Side-chain choices in a minibinder against FlgN

The target is the FlgN protein from Lachnospiraceae. Its binding site is a long, helical surface that combines hydrophobic patches with clusters of charged side chains. All structures and outcomes here are computed predictions, and none has been tested by experiment.

Target sequence: MEKMEKNQYIPVMIQSLKKKSEILDAIMELNIRQSEELENPALDPDDFDKTVEEKSKQMEQLDLLDDGFQELFDRVKDDLKNHQDLYRDEIAQMQDYIRKLTSKSATIQVQEARNKDLMTKKFASVHKQVREVRKSQRVVNQYYKNMMKTNYGEPVFTDKKK

Starting binder, 64 residues: MNLKDMSREDQFEYSRKRLKLISAKMYSEQAEEFAVFVGEEDKKEYKKAKEEYKKLKKEFEEEF

This is the structural model for those sequences.
Amino acid sequence: MEKMEKNQYIPVMIQSLKKKSEILDAIMELNIRQSEELENPALDPDDFDKTVEEKSKQMEQLDLLDDGFQELFDRVKDDLKNHQDLYRDEIAQMQDYIRKLTSKSATIQVQEARNKDLMTKKFASVHKQVREVRKSQRVVNQYYKNMMKTNYGEPVFTDKKK
Amino acid sequence: MNLKDMSREDQFEYSRKRLKLISAKMYSEQAEEFAVFVGEEDKKEYKKAKEEYKKLKKEFEEEF
């Protein structure tokens, strides 16, 4: 009688937590791949773009799965409150998954902070290279201008406010 | 939203901030819901987690 009355959504909720855990694993692996890409001086931009896209797909799945879990929880929460002894094993199993999710989320936050630092360093190097190219181009352009004694339309430096 | 229209730096920041938002949402829900599962509620932790999620959501929507 009591076995027949166990809430049928609880096994689905447990599978949802398991799937969330697998998605976090995939995100952790993508973050490791992203860190390796950011540390690679010969980074292929297509590989970086692919990693960002794959991670976005995982995040979309995670967000949808989380919304679905919330709907299931709303349907079972009173049953769990009123029959805690009936669901003791299921509650313990869900607690275990939640601890795993919390631990994996903390790891991901550390990975994200490190990859942010790596990204900042990579862009600082790019900005330095662009600045040196701009200086070289300006010197070359001034040299040609002086040699040609060319009159040219007044372009950008008269409209510096815009 | 099409990530390919953003620079790589902007795509990276969008991805990072979106994941932070999703993680904060999940944490706030878990903290609130699991008092029911485990029989105890930390009201300070739930309130803090909810406020953090609301803050991050507002910031994300203003930026993106």

The binder lays its first helix along the site. At one end, its Arg8 pairs with target Asp49 and its Phe12 rests against target Gln34, Asn115, Lys116 and Met119. In the middle, binder Leu19, Ile22 and Met26 cover a patch around target Met59 and Leu62. At the other end, binder Glu33, Val36 and Phe37 gather around target Phe73. Each round mutates the best design so far, called the baseline.

Round 1 makes E29G, and the predicted affinity exceeds that of the starting baseline. Binder Glu29 lies against target Gln70 but holds its negative charge close to target Asp66. Glycine only grazes Gln70, and removing the repulsion probably outweighs the lost packing. Elsewhere, binder Arg18 and Met26 gain contacts with target Met59 and Lys20 respectively, while binder Leu19 leaves target Ile108. E29G is carried forward.

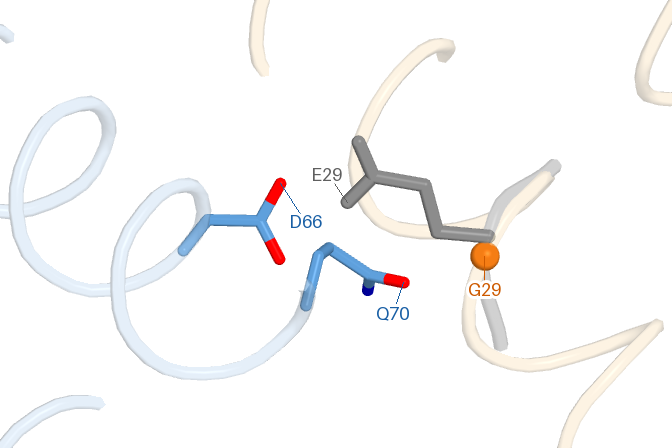
E29G beside target Asp66 and Gln70, with the old side chain in gray, the new residue in orange and target residues in blue. Throughout, dashed lines are the polar contacts of just the one model drawn; a bond that most other predictions lack is treated as absent in the text.

If E33F is introduced in round 2, binding is expected to stay about the same. Binder Glu33 touches target Phe69 and Phe73 and hydrogen-bonds to Gln70. The new ring keeps Phe73 and reaches target Met94, Gln95 and Ile98, while binder Glu32 takes over the bond to Gln70. Phenylalanine looks suited to this largely hydrophobic patch, so the contacts do not explain the lack of gain. The baseline stays.

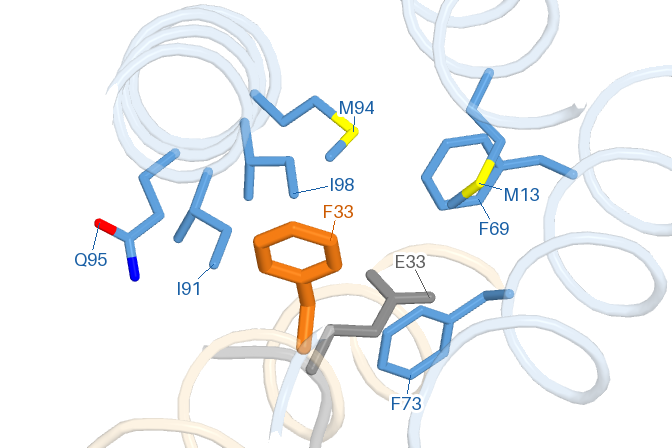
E33F with target Phe69, Phe73, Met94, Gln95 and Ile98.

Round 3 brings the E9K/R16W/Q30N variant, which is predicted to bind worse. Binder Lys9 keeps the contact with target Met119, and Trp16 replaces a repulsion from target Lys116 with packing and a hydrogen bond to the backbone of target Glu112. However, the shorter Asn30 loses the binder's hydrogen bond to target Thr102, and the pose shifts. No single mutation can be blamed, and the set is dropped.

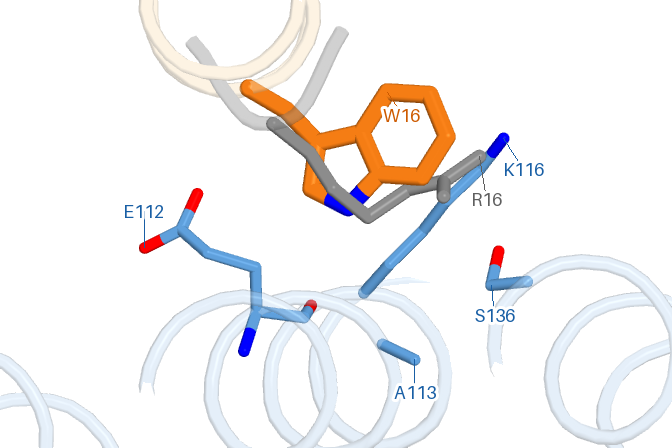
R16W with target Glu112, Ala113 and Lys116.

Round 4 evaluates R8K/E33F, and this binder is modelled to bind about as strongly as the baseline. Like arginine, binder Lys8 sits against target Pro45 and Phe48 and forms a salt bridge with Asp49, suggesting that either positive side chain serves. Binder Phe33 repeats its contacts from round 2. Neither mutation is kept.

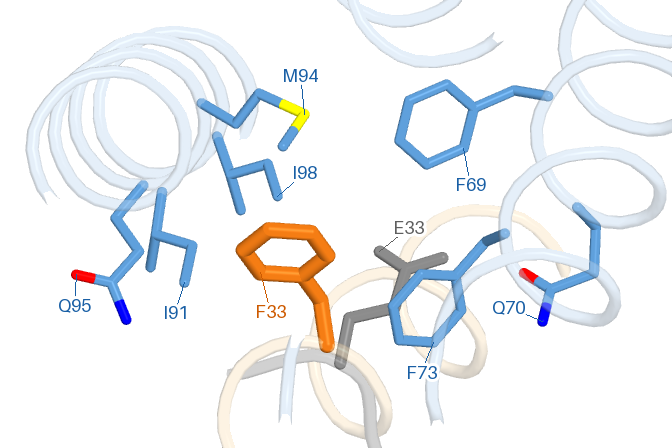
E33F with target Gln70, Phe73, Met94 and Ile98.

In round 5, the predicted affinity conferred by R8K/Q11L/K25L trails the baseline's by a wide margin. In the baseline, binder Gln11 only brushes target Val52, whereas binder Lys25 forms salt bridges with target Asp63 and Asp67. The variant cannot be placed reliably, so its contacts are unknown. Since R8K was tolerated in round 4, suspicion falls on the two leucines. The set is dropped.

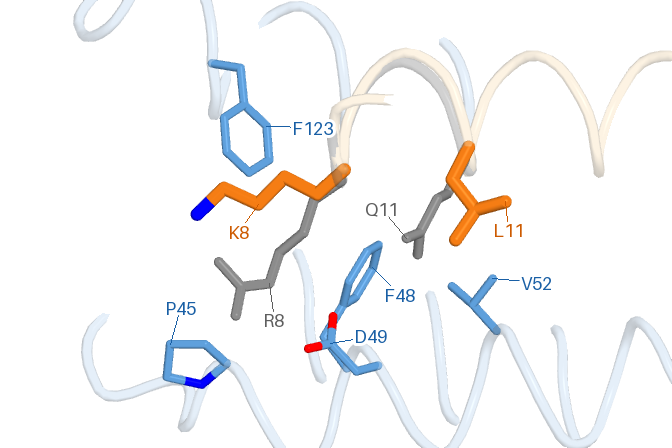
R8K and Q11L laid onto the baseline's pose, near target Pro45, Phe48, Asp49 and Val52.

If Q11M/R18N/K25L is introduced in round 6, binding is expected to weaken greatly. Again no dependable pose emerges, and the baseline stays. The mutations remove both binder charges facing the target's acidic cluster: Arg18, which pairs with Glu60 and Asp63, and Lys25. K25L is common to this round and the previous one, and leucine cannot offset a negative charge, so it is a plausible cause. Binder position 11 also changes both times, however.

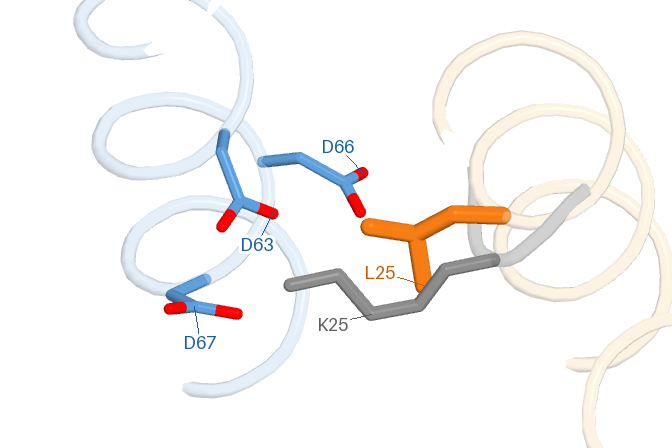
K25L laid onto the baseline's pose, near target Asp63, Asp66 and Asp67.

For the K4R/I22A/E33K variant of round 7, the prediction is worse binding. Binder Arg4 gains a salt bridge with target Glu53, and binder Lys33 keeps the glutamate's partners. The likelier cost is at binder position 22, where isoleucine fits against target Met59, Leu62 and Asp63 but alanine hardly reaches the surface. Nearby, binder Met26 loses target Leu62 and binder Arg18 loses target Glu60. Nothing is kept.

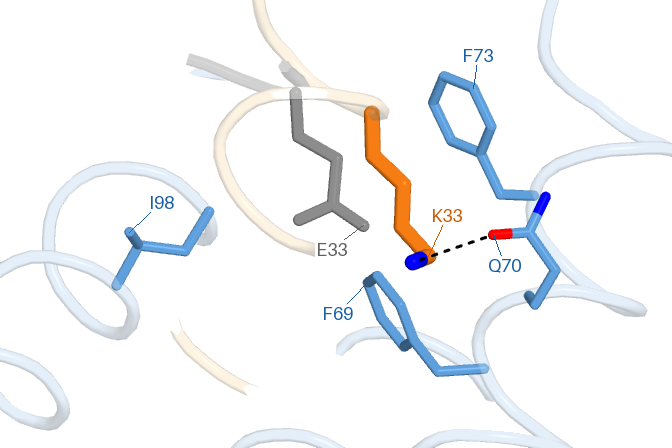
E33K with target Phe69, Gln70, Phe73 and Ile98.

Round 8 evaluates S23L/F37V/E51K, and this binder is predicted to bind more strongly than the baseline. Binder Ser23 has no steady partner, whereas leucine reaches target Ser105, Ile108 and Gln109. Binder Val37 keeps target Phe73 but trades Leu80 and Ile91 for Lys77 and Lys81, and the pose shifts. Position 51, on the binder's second helix, makes no lasting contact either way. The added packing of Leu23 may help, although its effect is not isolated. All three mutations are carried forward.

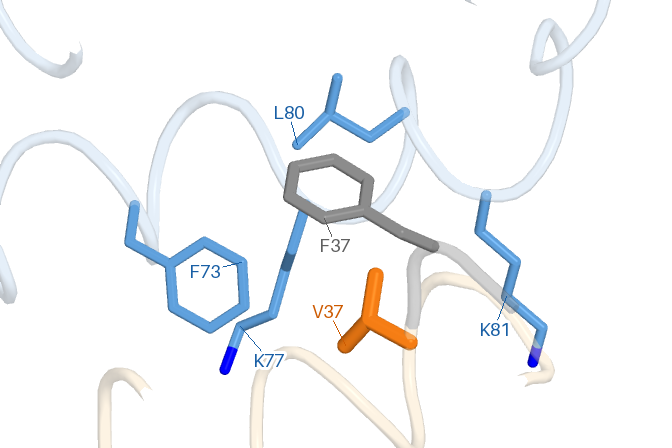
F37V with target Phe73, Lys77, Leu80 and Lys81, the old binder laid onto the new pose.

In round 9, the computed affinity conferred by E33F/V38G exceeds that of the baseline. Binder Glu33 now bonds with target Gln70 and Lys77 but sits near the like charge of Asp74. Phenylalanine instead nestles among target Phe73, Leu80, Met94, Gln95 and Ile98, and binder Glu32 picks up Gln70. Gly38, in the binder's loop, gives up valine's contacts with target Gln84 and Ile91. Because E33F alone was neutral earlier, the gain may depend on the glycine, the shifted pose or both. Both mutations join the baseline.

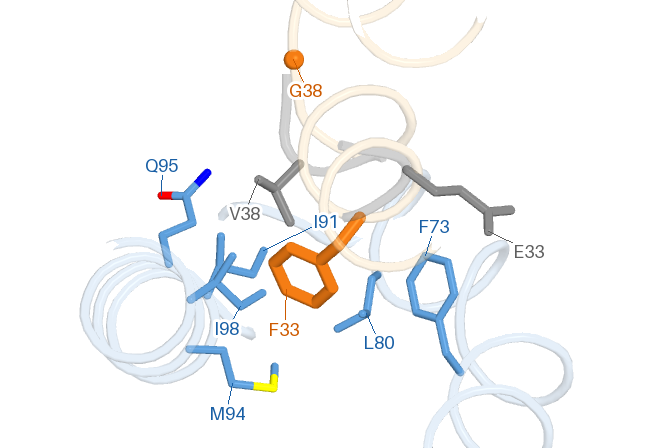
E33F/V38G with target Phe73, Leu80, Ile91, Met94 and Ile98, the old binder laid onto the new pose.

If F33I is introduced in round 10, predicted binding stays about the same. Isoleucine keeps target Phe73 and Ile98 and adds Phe69, but no longer reaches Leu80, Met94 or Gln95. Binder Val37 now meets Leu80, perhaps compensating. The patch seems to accept an aliphatic side chain as well as a ring, and the baseline retains Phe33.

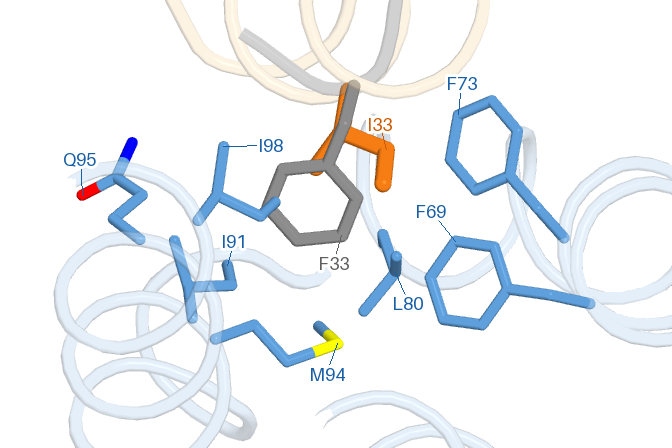
F33I with target Phe69, Phe73, Leu80 and Ile98.

Round 11 brings the S7H/V37Q variant, which is modelled to bind about the same. Binder position 7 lies in a loop and has no stable target contact with either residue. Binder Gln37 rests against target Gln84 and Ile91, as valine does in this baseline, so the position appears to tolerate a polar side chain. The baseline is unchanged.

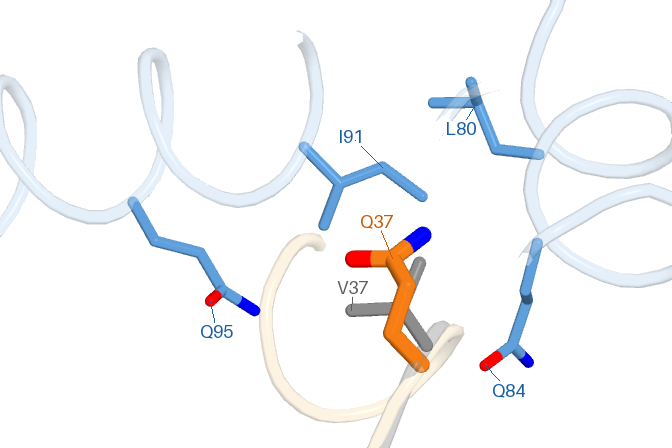
V37Q with target Leu80, Gln84, Ile91 and Gln95.

Round 12 evaluates R8L/V36D/D42P, and this binder is predicted to bind far more weakly than the baseline. Binder Leu8 touches target Phe48 but cannot bridge to Asp49. Binder Asp36 keeps target Phe73 while losing valine's packing against Lys77 and Lys81. Position 42 makes no steady contact, but it lies in the binder's second helix, where proline, lacking a backbone amide hydrogen, could disturb the fold. This round alone cannot separate the causes, and the set is dropped.

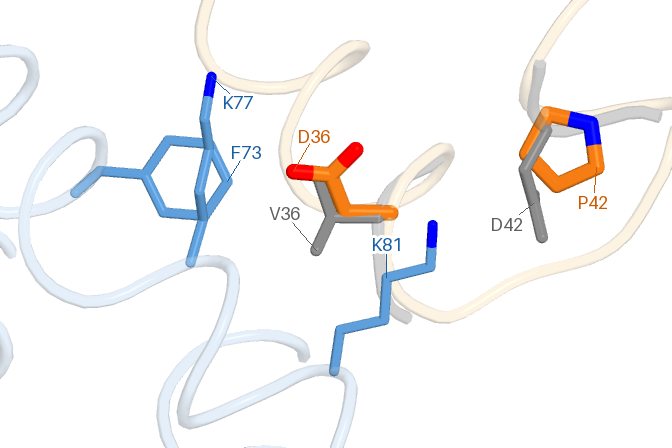
V36D and D42P, with target Phe73, Lys77 and Lys81.

In round 13, the predicted affinity conferred by R8M/D10E/E13W roughly equals that of the baseline. Binder Met8 exchanges the salt bridge with target Asp49 for contact with Phe48. Binder Trp13 likewise exchanges a salt bridge with target Lys116 for packing against Lys116 and Met119, while binder position 10 stays off the interface. Either these bridges contribute little or the new packing makes up for them. Nothing is carried forward.

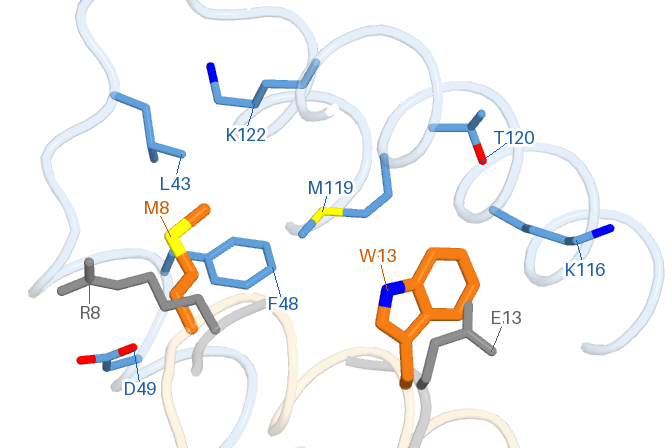
R8M and E13W with target Phe48, Asp49, Lys116 and Met119.

If R8Y/E13R/F33L is introduced in round 14, binding is expected to change little. The same two salt bridges disappear, with binder Tyr8 lying against target Pro45 and binder Arg13 finding no steady partner. Binder Leu33 still covers target Phe73, Met94 and Ile98. Loss of the Arg8 bridge therefore seems unlikely to explain round 12 by itself. The baseline stays.

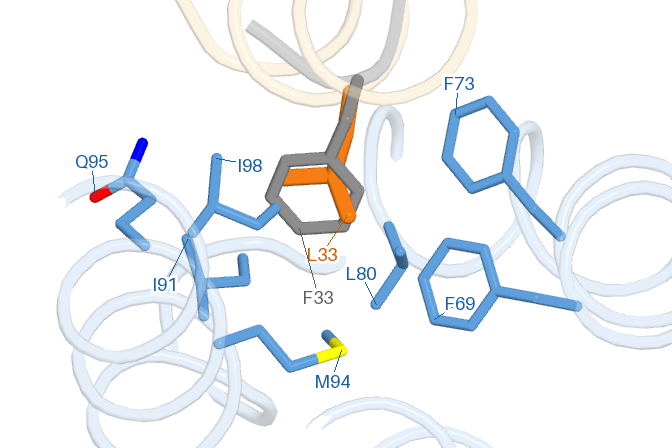
F33L with target Phe73, Leu80, Met94 and Ile98.

For the E13D/R18A variant of round 15, the prediction is about the same binding. Binder Asp13 preserves the salt bridge with target Lys116. Binder Ala18 loses the bridges to target Glu60 and Asp63 and only skims Met59. Arg18 thus looks dispensable while binder Lys25 remains, which adds to the suspicion of K25L in round 6. Neither mutation is kept.

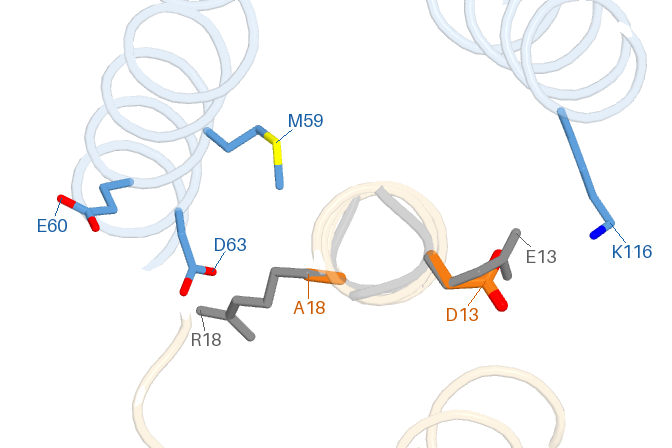
E13D/R18A with target Met59, Glu60, Asp63 and Lys116.

Round 16 evaluates E9G/Q30N, and this binder is computed to bind about as strongly as the baseline. Binder Gly9 sheds most of glutamate's contact with target Met119 and Phe123. Binder Asn30 keeps target Ile98 but again loses the hydrogen bond to Thr102. That bond appears to matter little here, so it is a doubtful explanation for round 3. The baseline is unchanged.

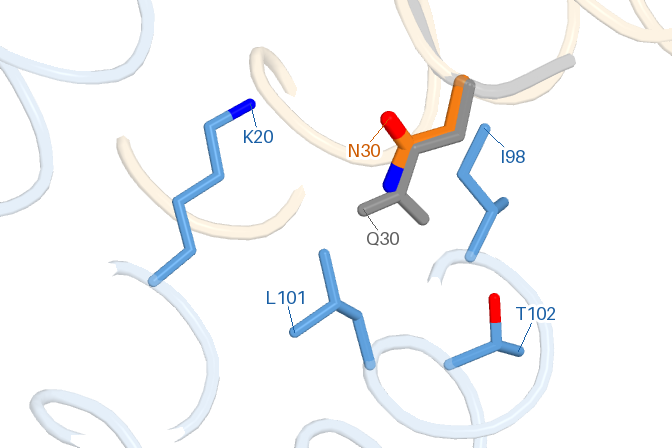
Q30N with target Lys20, Ile98, Leu101 and Thr102.

In round 17, the modelled affinity conferred by S7K/R16I/V36D about matches the baseline's. Binder Lys7 has no steady partner. Binder Ile16 still touches target Lys116 without arginine's repulsion, but binder Glu13 loses its bridge to that lysine. Binder Asp36 holds target Phe73 and Lys77 and lets go of Lys81. Tolerance of V36D here points toward the proline in round 12, without proving it responsible. Nothing is kept.

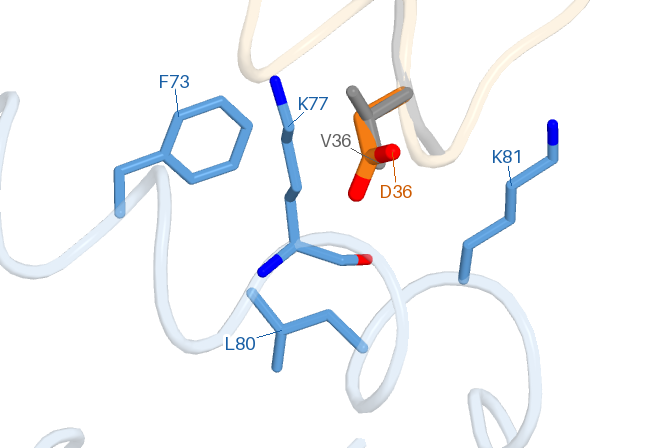
V36D with target Phe73, Lys77, Leu80 and Lys81.

If R16Y/R18H/F33L is introduced in round 18, binding is expected to stay about the same. Binder Tyr16 lies against target Glu112 and Lys116 with no charge conflict, while binder His18 keeps target Met59 but loses arginine's salt bridges. Binder Leu33 again covers target Phe73, Met94 and Ile98. Small gains and losses may cancel, and the baseline stays.

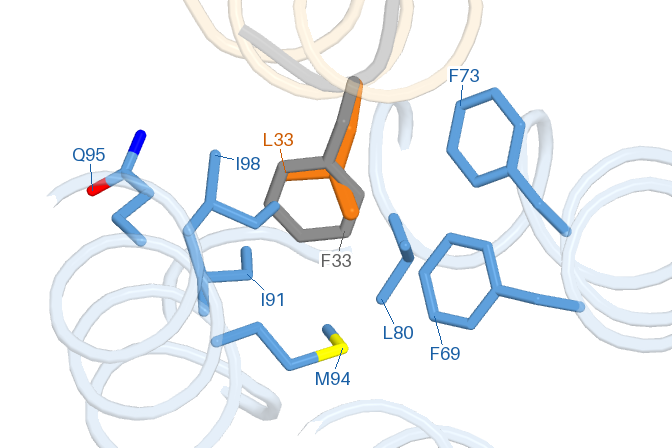
F33L with target Phe69, Phe73, Met94 and Ile98.

The best design overall is that of round 9, which carries S23L/E29G/E33F/F37V/V38G/E51K. It is predicted to bind far better than the start, with a confidently modelled interface.

Final sequence: MNLKDMSREDQFEYSRKRLKLILAKMYSGQAEFFAVVGGEEDKKEYKKAKKEYKKLKKEFEEEF

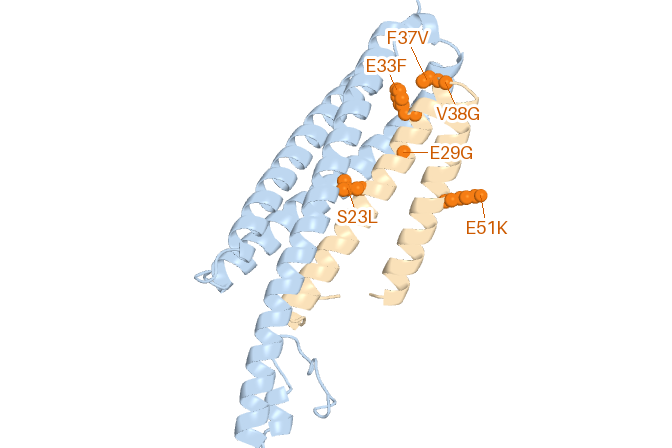
The whole final complex, with the target in pale blue, the binder in pale orange and side chains that differ from the start as orange spheres.

Against this target, the predictions favor a long helix with a hydrophobic face and a positive charge beside it. Binder Leu19, Ile22, Leu23 and Met26 carry the central packing, and position 22 appears to need more bulk than alanine offers. Binder Phe12 and Phe34 pack toward opposite ends, although they, like Leu19 and Met26, are never varied. Position 33 suits phenylalanine against target Phe73 and Ile98, with isoleucine or leucine doing about as well. Binder Lys25, facing target Asp63 and Asp67, looks like the charge most worth keeping. At binder position 29, near target Asp66, glycine is favored over glutamate, the only gain traced to a single mutation.

The predictions leave more freedom at binder positions 8, 13, 18 and 37, and suggest that not every salt bridge is needed. They disfavor combinations that remove the charge at 25, shrink the side chain at 22 or put proline into the binder's second helix.